Student: An exposed tryptophan stands out among the aromatic side chains on one face of this cold-shock protein from Streptomycetaceae. That protein is our target, and we start from an 81-residue minibinder.

Target sequence: MSYDNKAEGQVKWFNSEKGFGFIAQDSEPDKPLPDVFVHYSAIIVEPGKYRELVDGQRVRFLITRGQKGLQAEEVEPLSKPVQGAHHRH

Starting binder: SNPYEMGVSEEMVEMFLDFLGDALKENGIPFDVRAEVRKAVESMTYKEFSENAKRLKDIQDDPEELAKLVDELLEIAKERQ

Predicted starting complex, target first:
């Protein structure tokens, strides 16, 4: 199996307490792409930081088939220390 | 070739059931039909899962809507058995 898709998108929603959510892939409005499931274990973080995402956060990730359906892997928050604030709770 | 018509993984099923179970508990609703609801979630297409997971997130603090969701999932389990 191969992880040959590299994608970018925005976190559509992520429930930090439950550890999962969905990423909306970047796409043109007339060519929608499916949302991609993300489990917290797929999130790349530095040691000592929480494996979590916030709604609207930009991410880069691999898309892979899990057992069924699409799943995000190696989810990397795009690092800009002063990116716009999104609602966080 | 249409990912939305694919099924769901075991990990997705477990995450949904844990989320639903905690929401029900926090709202005082017993979850004695977990096995039946699991069958419903296992039968979902990827599209159905994404829609129901978003619905659950939106209604997690609303006991009336949570009860409706459980009833609908039980109907799915019966219809797809």
């Amino acid at each position: 199996m191969s992880y040959d898709n590299k994608a970018e998108g925005q976190v559509k929603w992520f429930n930090s307490e439950k550890g999962f959510g969905f990423i909306a892939q970047d796409s043109e409005p007339d060519k929608p792409l499916p949302d991609v499931f993300v489990h917290y274990s797929a999130i790349i973080v530095e040691p000592g930081k929480y494996r979590e995402l916030v709604d609207g956060q930009r991410v880069r990730f691999l898309i892979t088939r899990g057992q069924k359906g699409l799943q995000a892997e190696e989810v990397e928050p795009l690092s800009k220390p002063v990116q716009g604030a999104h609602h966080r709770h | 070739s249409n990912p939305y018509e694919m099924g769901v993984s075991e990990e997705m099923v477990e995450m949904f059931l844990d989320f639903l179970g905690d929401a029900l508990k926090e709202n005082g609703i017993p979850f004695d039909v977990r096995a039946e609801v699991r069958k419903a979630v296992e039968s979902m297409t990827y599209k159905e899962f994404s829609e129901n997971a978003k619905r659950l997130k939106d209604i997690q603090d609303d006991p009336e809507e949570l009860a409706k969701l459980v009833d609908e999932l039980l109907e799915i389990a019966k219809e797809r058995q």

How do they fit together?

Tutor: The tryptophan is the target's W13, which lies on the strands with F20, F22 and F37. The binder covers this face with helix 1, helix 3 and its N-terminal loop. All the structures here are computed, and each reported effect rests on a prediction about the interface, not a measurement. Every round makes replacements in the best binder so far, the parent sequence, and is compared with it.

Student: Determine whether predicted binding rises after D22->N.

Tutor: No, it falls. On binder helix 1, D22 forms a salt bridge with K18 in a target loop. Asparagine still rests against that lysine, but losing the charge pairing with no polar contact in its place may be the cost. The parent sequence stays.

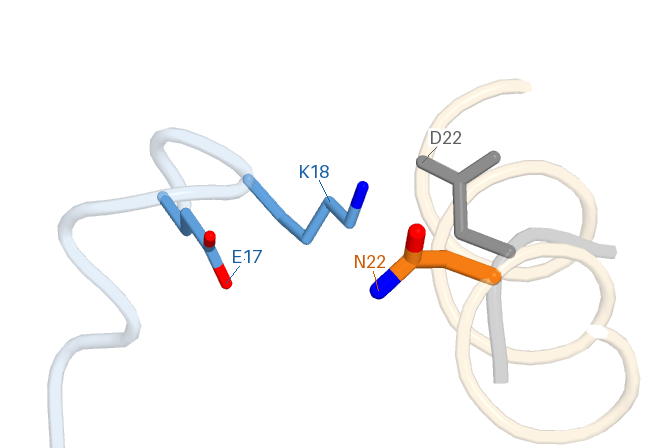
D22->N beside the target's E17 and K18, with the old side chain in gray, the new one in orange and target residues in blue. Here and below, any dashes link polar atoms that lie close in one sampled model; the discussion ignores those that don't recur across predictions.

Student: Does F49->W leave the binder's predicted affinity intact?

Tutor: No, it drops sharply. F49, on binder helix 3, packs against the target's F22. With tryptophan there is no reliable placement of the binder, so the new contacts are unknown. The larger double ring may simply not fit, and F49 remains.

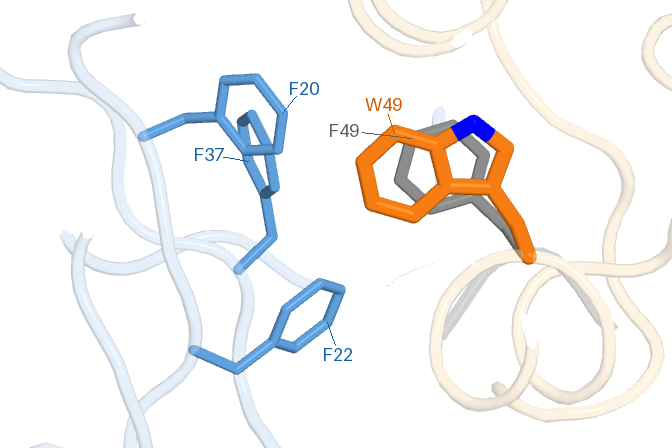
F49->W with the target's F20, F22 and F37.

Student: Judge the D22->S variant: does modelled binding drop?

Tutor: No, it climbs. Serine trades the salt bridge for a hydrogen bond to the target's K18, so a negative charge is not required here. The short hydroxyl side chain perhaps meets the lysine in a way asparagine does not. S22 joins the parent sequence.

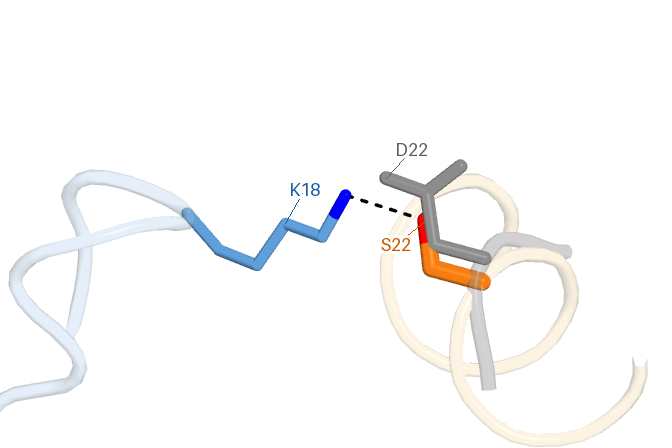
D22->S next to the target's K18.

Student: Verdict on F16->L?

Tutor: Neutral, by prediction. F16 on binder helix 1 has no lasting contact with the target, and leucine only grazes the target's F20. The binder's F49 also picks up the target's F37, with no evident benefit. F16 stays.

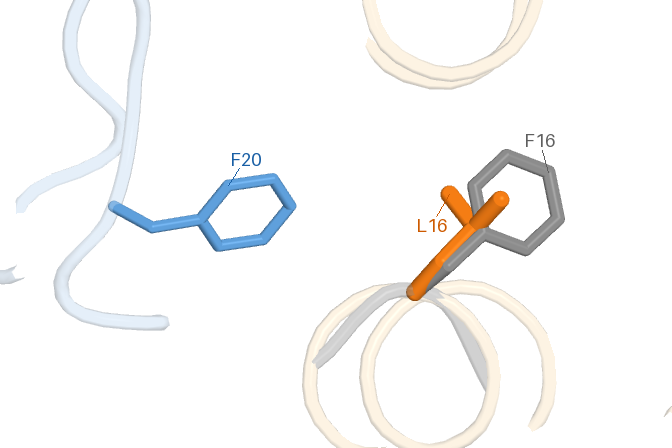
F16->L near the target's F20.

Student: Do M6->L, M15->Q and Y46->I together improve predicted binding, or are they a liability?

Tutor: They're a large liability, and none is kept. Y46 on binder helix 3 packs against the target's F22, F37, G69 and L70 and hydrogen-bonds to the backbone of D35, F37 and L70. Isoleucine, shorter and without a hydroxyl, only brushes that pocket.

In the binder's loop, position 6 shifts from the target's R65, K68 and G69 to L70, while P3 and Y4 lose contacts. On helix 1, Q15 keeps methionine's contacts with the target's F20 and H39. The vacated pocket is a plausible cause, but the three effects cannot be separated.

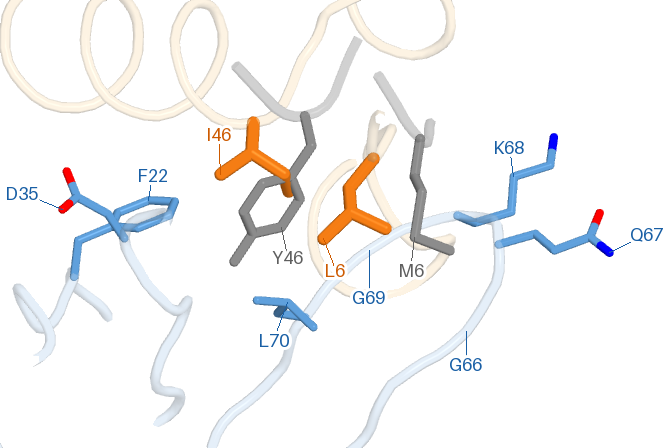
Y46->I and M6->L with the target's F22, D35 and the stretch from G66 to L70.

Student: Determine whether computed binding rises after P3->A.

Tutor: No, it falls. In the binder's N-terminal loop, proline touches the target's P34, R65 and L70, whereas alanine reaches only P34 and L70. The lost contact or a more flexible loop could be responsible. The parent sequence is unchanged.

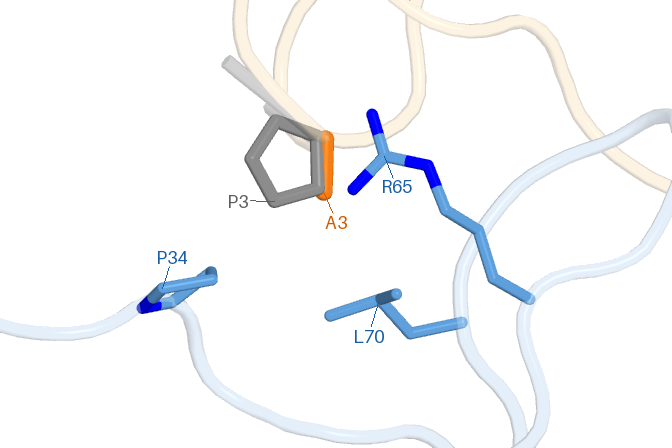
P3->A among the target's P34, R65 and L70.

Student: Does A53->T leave predicted affinity intact?

Tutor: No, it drops. A53 on binder helix 3 lies against the target's W13, and threonine touches F20 and F22 as well. Extra contacts need not help: a branched, partly polar side chain may sit poorly among those rings. We keep alanine.

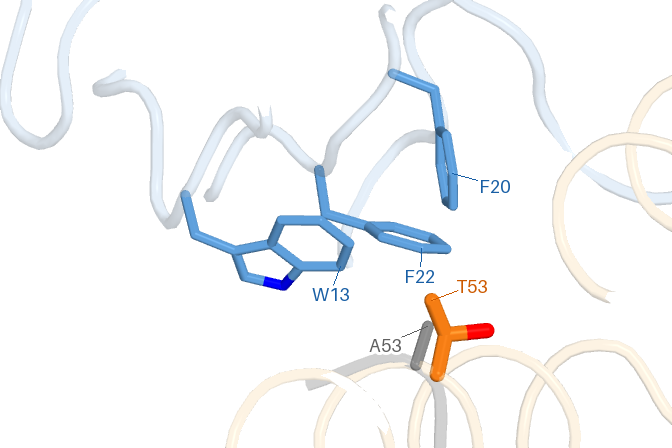
A53->T with the target's W13, F20 and F22.

Student: Judge the variant with P3->A, M15->I and S50->E: does predicted binding drop?

Tutor: No, it climbs, and all three enter the parent sequence. I15 keeps the contacts with the target's F20 and H39 and adds F37, a natural setting for a hydrophobic side chain. On helix 3, S50 touches just the target's F22. Glutamate keeps that contact and forms a salt bridge with K12, though it also lies against the negatively charged D35.

A3 again loses the target's R65. Since that replacement is unfavorable alone, the gain probably comes from I15, E50 or both.

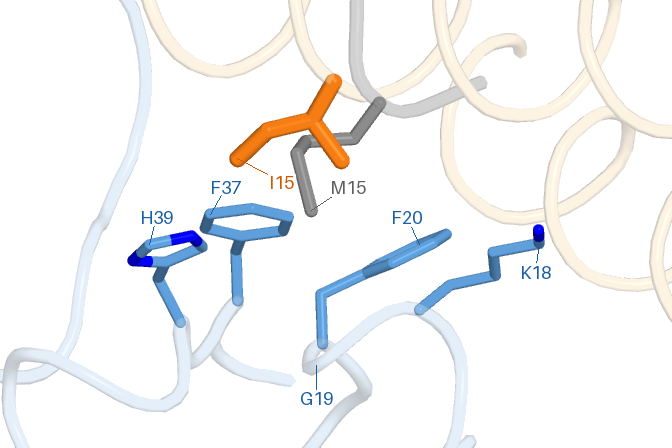
M15->I with the target's K18, G19, F20, F37 and H39.

Student: Verdict on F19->Y, E50->Q and K54->R together?

Tutor: Strongly detrimental in the prediction, so none is kept. Y19 on helix 1 retains phenylalanine's packing against the target's K18 and F20 and adds a hydrogen bond to N15. R54 on helix 3 lies against the target's W13, as lysine does. Q50 hydrogen-bonds to the target's D35 but gives up the salt bridge with K12. That loss is my suspect, although this round does not isolate it.

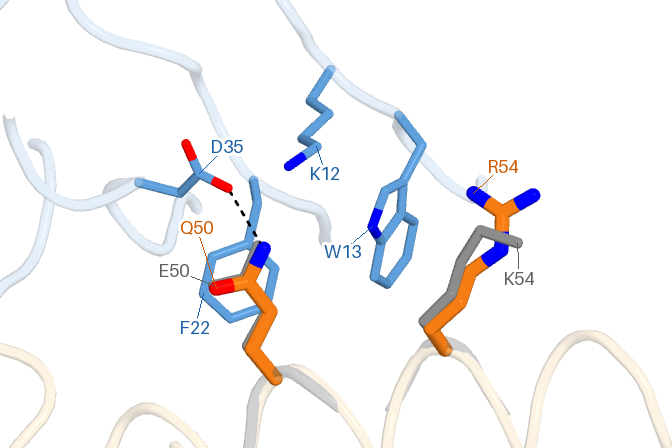
E50->Q and K54->R with the target's K12, W13, F22 and D35.

Student: Does G21->E improve predicted binding, or is it a liability?

Tutor: Neither; it's neutral. At this position on binder helix 1, neither residue makes a stable contact with the target, so the new charge has no partner there. The parent sequence keeps glycine.

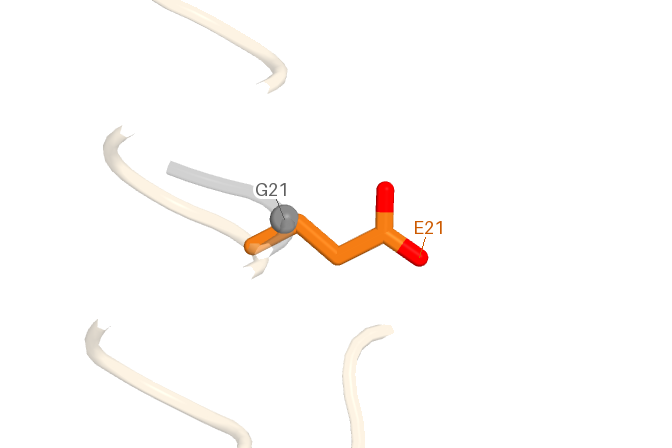
G21->E, with no target residue close enough to be drawn.

Student: Determine whether modelled binding rises after E26->D.

Tutor: No, it stays flat. E26 on binder helix 1 is near the target's E17, another negative charge, and the shorter aspartate withdraws from it. Any repulsion there seems to cost little, and E26 remains.

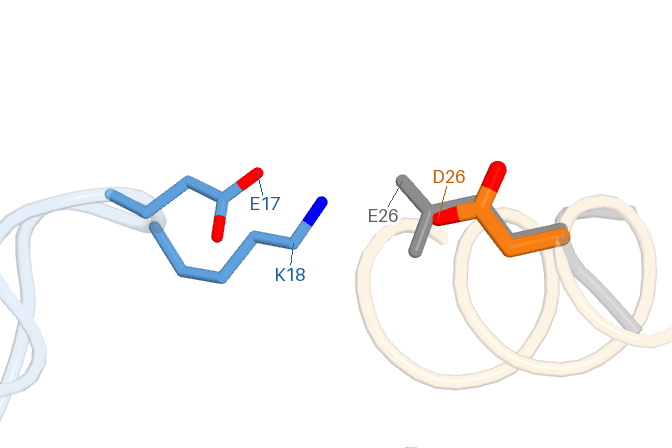
E26->D near the target's E17 and K18.

Student: Do Y4->D, I15->M and A53->M leave predicted affinity intact?

Tutor: No, it drops. In the binder's loop, Y4 packs against the target's P34 and hydrogen-bonds to both the backbone and side chain of D35. Aspartate holds none of this, and the binder's A3 and M6 shift their contacts too.

M15 touches the same target residues as isoleucine, and M53 touches W13 and F20, as alanine now does. The lost tyrosine contacts are the most visible change, but either methionine could contribute. We keep none of them.

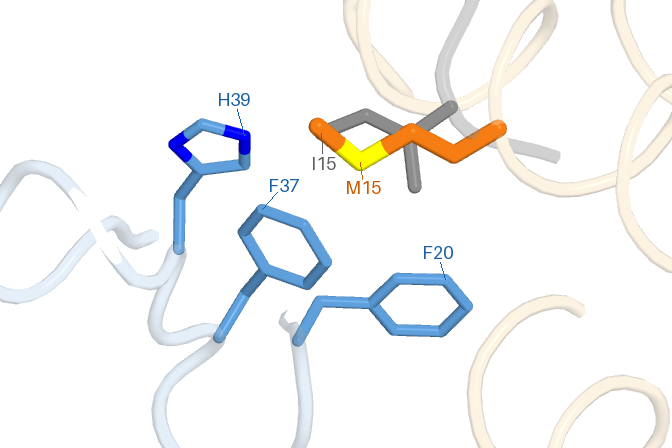
I15->M with the target's F20, F37 and H39.

Student: Judge the Y4->W variant: does computed binding drop?

Tutor: Yes, it drops. Tryptophan still packs against the target's P34 but makes neither hydrogen bond to D35. This suggests that an aromatic ring is not enough and that tyrosine's hydroxyl contributes. Y4 stays.

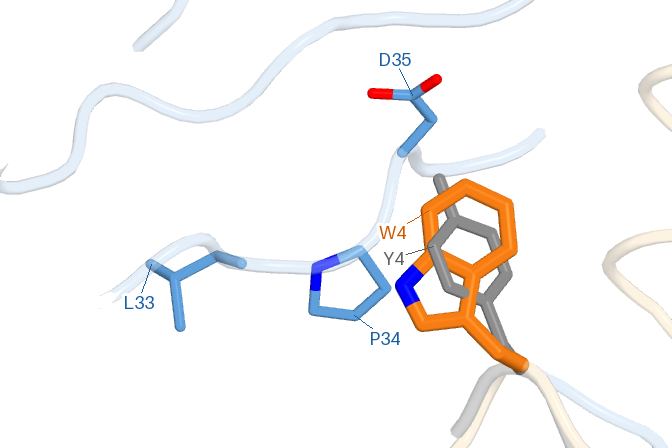
Y4->W beside the target's L33, P34 and D35.

Student: Verdict on E50->N?

Tutor: Predicted to be strongly detrimental. Asparagine keeps the contact with the target's F22 and hydrogen-bonds to W13 and D35, but the salt bridge with K12 is gone. The binder's Y46 also loses its hold on the target's G69 and the D35 backbone. Glutamate's charge and reach both seem useful, which would fit the glutamine variant too. E50 stays.

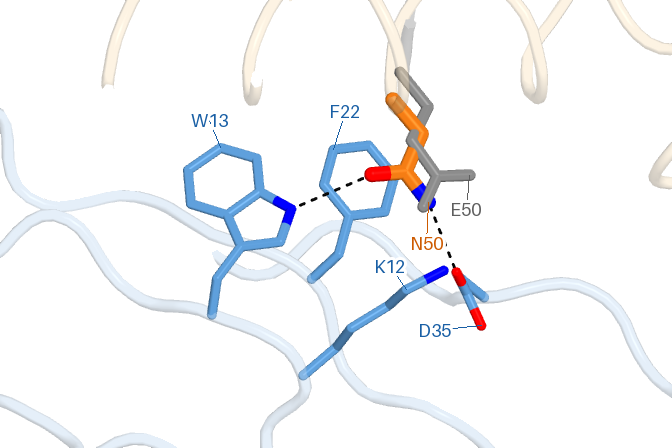
E50->N with the target's K12, W13, F22 and D35.

Student: Does F19->Y alone improve predicted binding, or is it a liability?

Tutor: Neither; it's neutral. The ring still packs against the target's K18 and F20, and the added hydrogen bond to N15 brings no clear gain. The earlier large loss in the variant containing Y19 therefore more likely comes from E50->Q, K54->R or the combination. F19 remains.

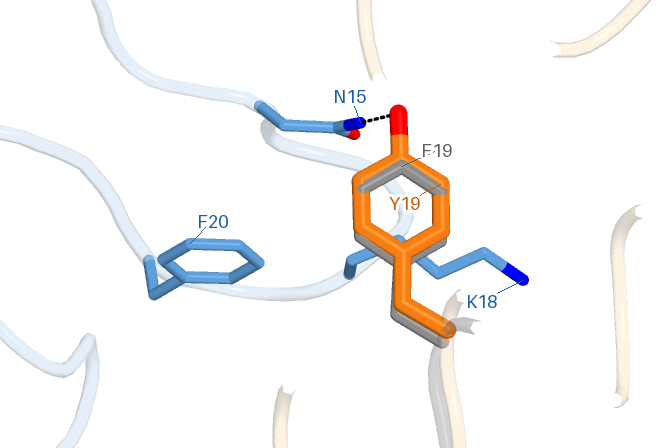
F19->Y with the target's N15, K18 and F20.

Student: Determine whether predicted binding rises after Y4->F, E11->T and F19->Q.

Tutor: No, it falls steeply. F4 has no hydroxyl and no lasting target contact, and the binder's A3 slips off the target's P34 and L70. On helix 1, E11 hydrogen-bonds to the target's H39 and Q71, whereas the shorter threonine just touches F37. Q19 still meets the target's K18 and F20, but without a ring. Any of these changes could contribute, and all three are set aside.

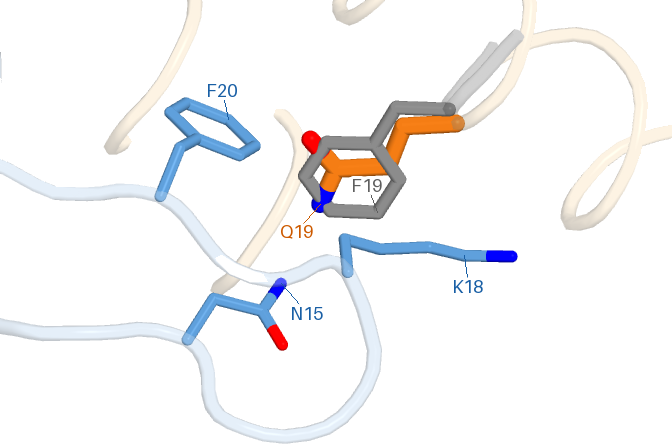
F19->Q with the target's N15, K18 and F20.

Student: Does K57->N leave predicted affinity intact?

Tutor: No, it actually increases. K57 on binder helix 3 lies against the target's W13. Asparagine preserves that contact and adds a hydrogen bond to the target's N15. Its short amide appears well placed to do both, and N57 joins the parent sequence.

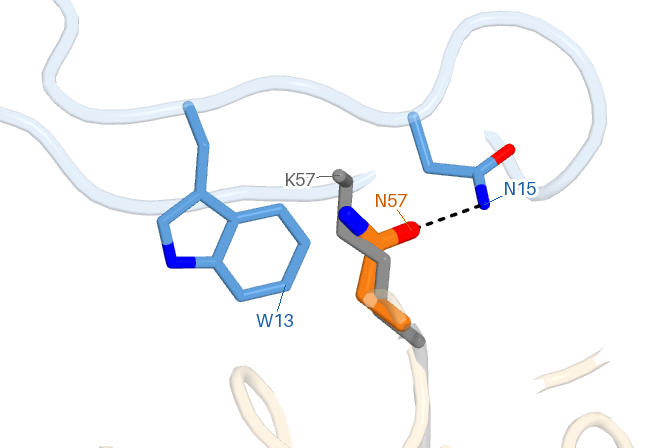
K57->N beside the target's W13 and N15.

Student: Judge the variant with Y4->G, L24->F and Y46->M: does modelled binding drop?

Tutor: Yes, it drops, and the parent sequence stands. Glycine gives up Y4's contacts with the target's P34 and D35. M46 still touches the target's F22 and G69 but loses L70 and all three backbone hydrogen bonds. Position 24 on helix 1 stays out of the interface with either residue. The two missing tyrosines are the likely cause, in unknown proportions.

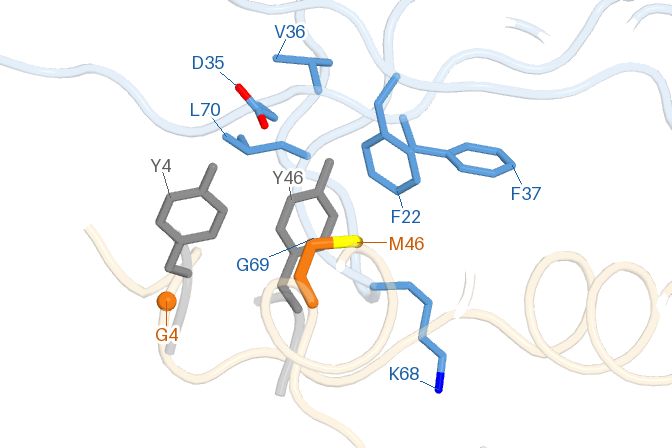
Y46->M and Y4->G with the target's F22, D35 to F37, and K68 to L70.

Student: Verdict on E5->L, Y46->F and D62->N together?

Tutor: Neutral, as computed, so they are not carried forward. Binder loop positions 5 and 62 have no persistent target contact before or after. F46 loses the backbone hydrogen bonds yet packs against the target's F22, D35, F37, G69 and L70, while the binder's M6 lets go of R65 and G69. Set beside the isoleucine and methionine variants, this suggests that the ring at 46 matters more than the hydroxyl, though none of those replacements is tested alone.

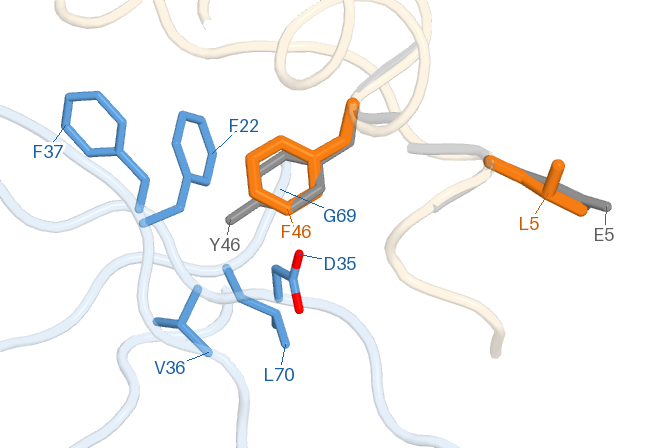
Y46->F and E5->L with the target's F22, D35 to F37, G69 and L70.

Student: Which design comes out best overall?

Tutor: The one carrying P3->A, M15->I, D22->S, S50->E and K57->N. It is predicted to bind far better than the starting design, and its interface is modelled with confidence.

Final binder: SNAYEMGVSEEMVEIFLDFLGSALKENGIPFDVRAEVRKAVESMTYKEFEENAKRLNDIQDDPEELAKLVDELLEIAKERQ

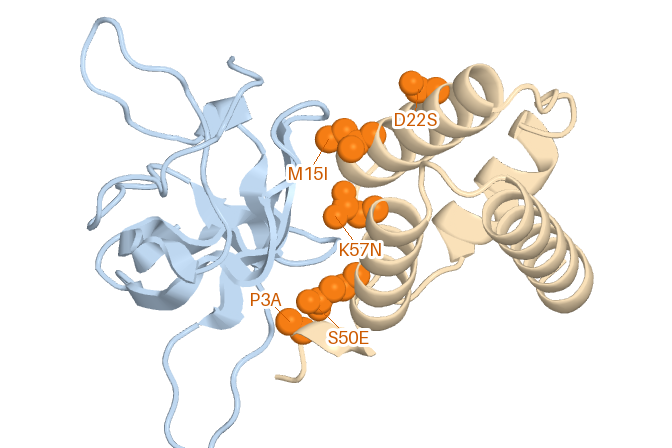
The whole final complex, with the target in pale blue, the binder in pale orange and the side chains that differ from the start as orange spheres.

Student: So what does this target want from a binder?

Tutor: The predictions favor well-fitted nonpolar side chains over its aromatic face. On the binder, that means tyrosine or phenylalanine at 46 in the pocket by the target's F22 and L70, phenylalanine at 49 against F22, and a small alanine at 53 against W13. From helix 1, M12, I15 and a ring at 19 cover the target's F37 and F20, although isoleucine's own contribution is not isolated.

Around that core they favor particular polar partners: binder E50 for the target's K12, S22 for K18, N57 for N15, and Y4 for D35.

They argue against tryptophan at binder positions 49 or 4, threonine at 53, asparagine at 22, and a neutral amide in place of E50. Alanine at 3 is unfavorable on its own, despite being carried along, and variants without a ring at 46 fare badly. The replacements tried at 16, 21 and 26 change little, so the predictions favor attention to the side chains that meet the target's exposed rings and the polar residues bordering them.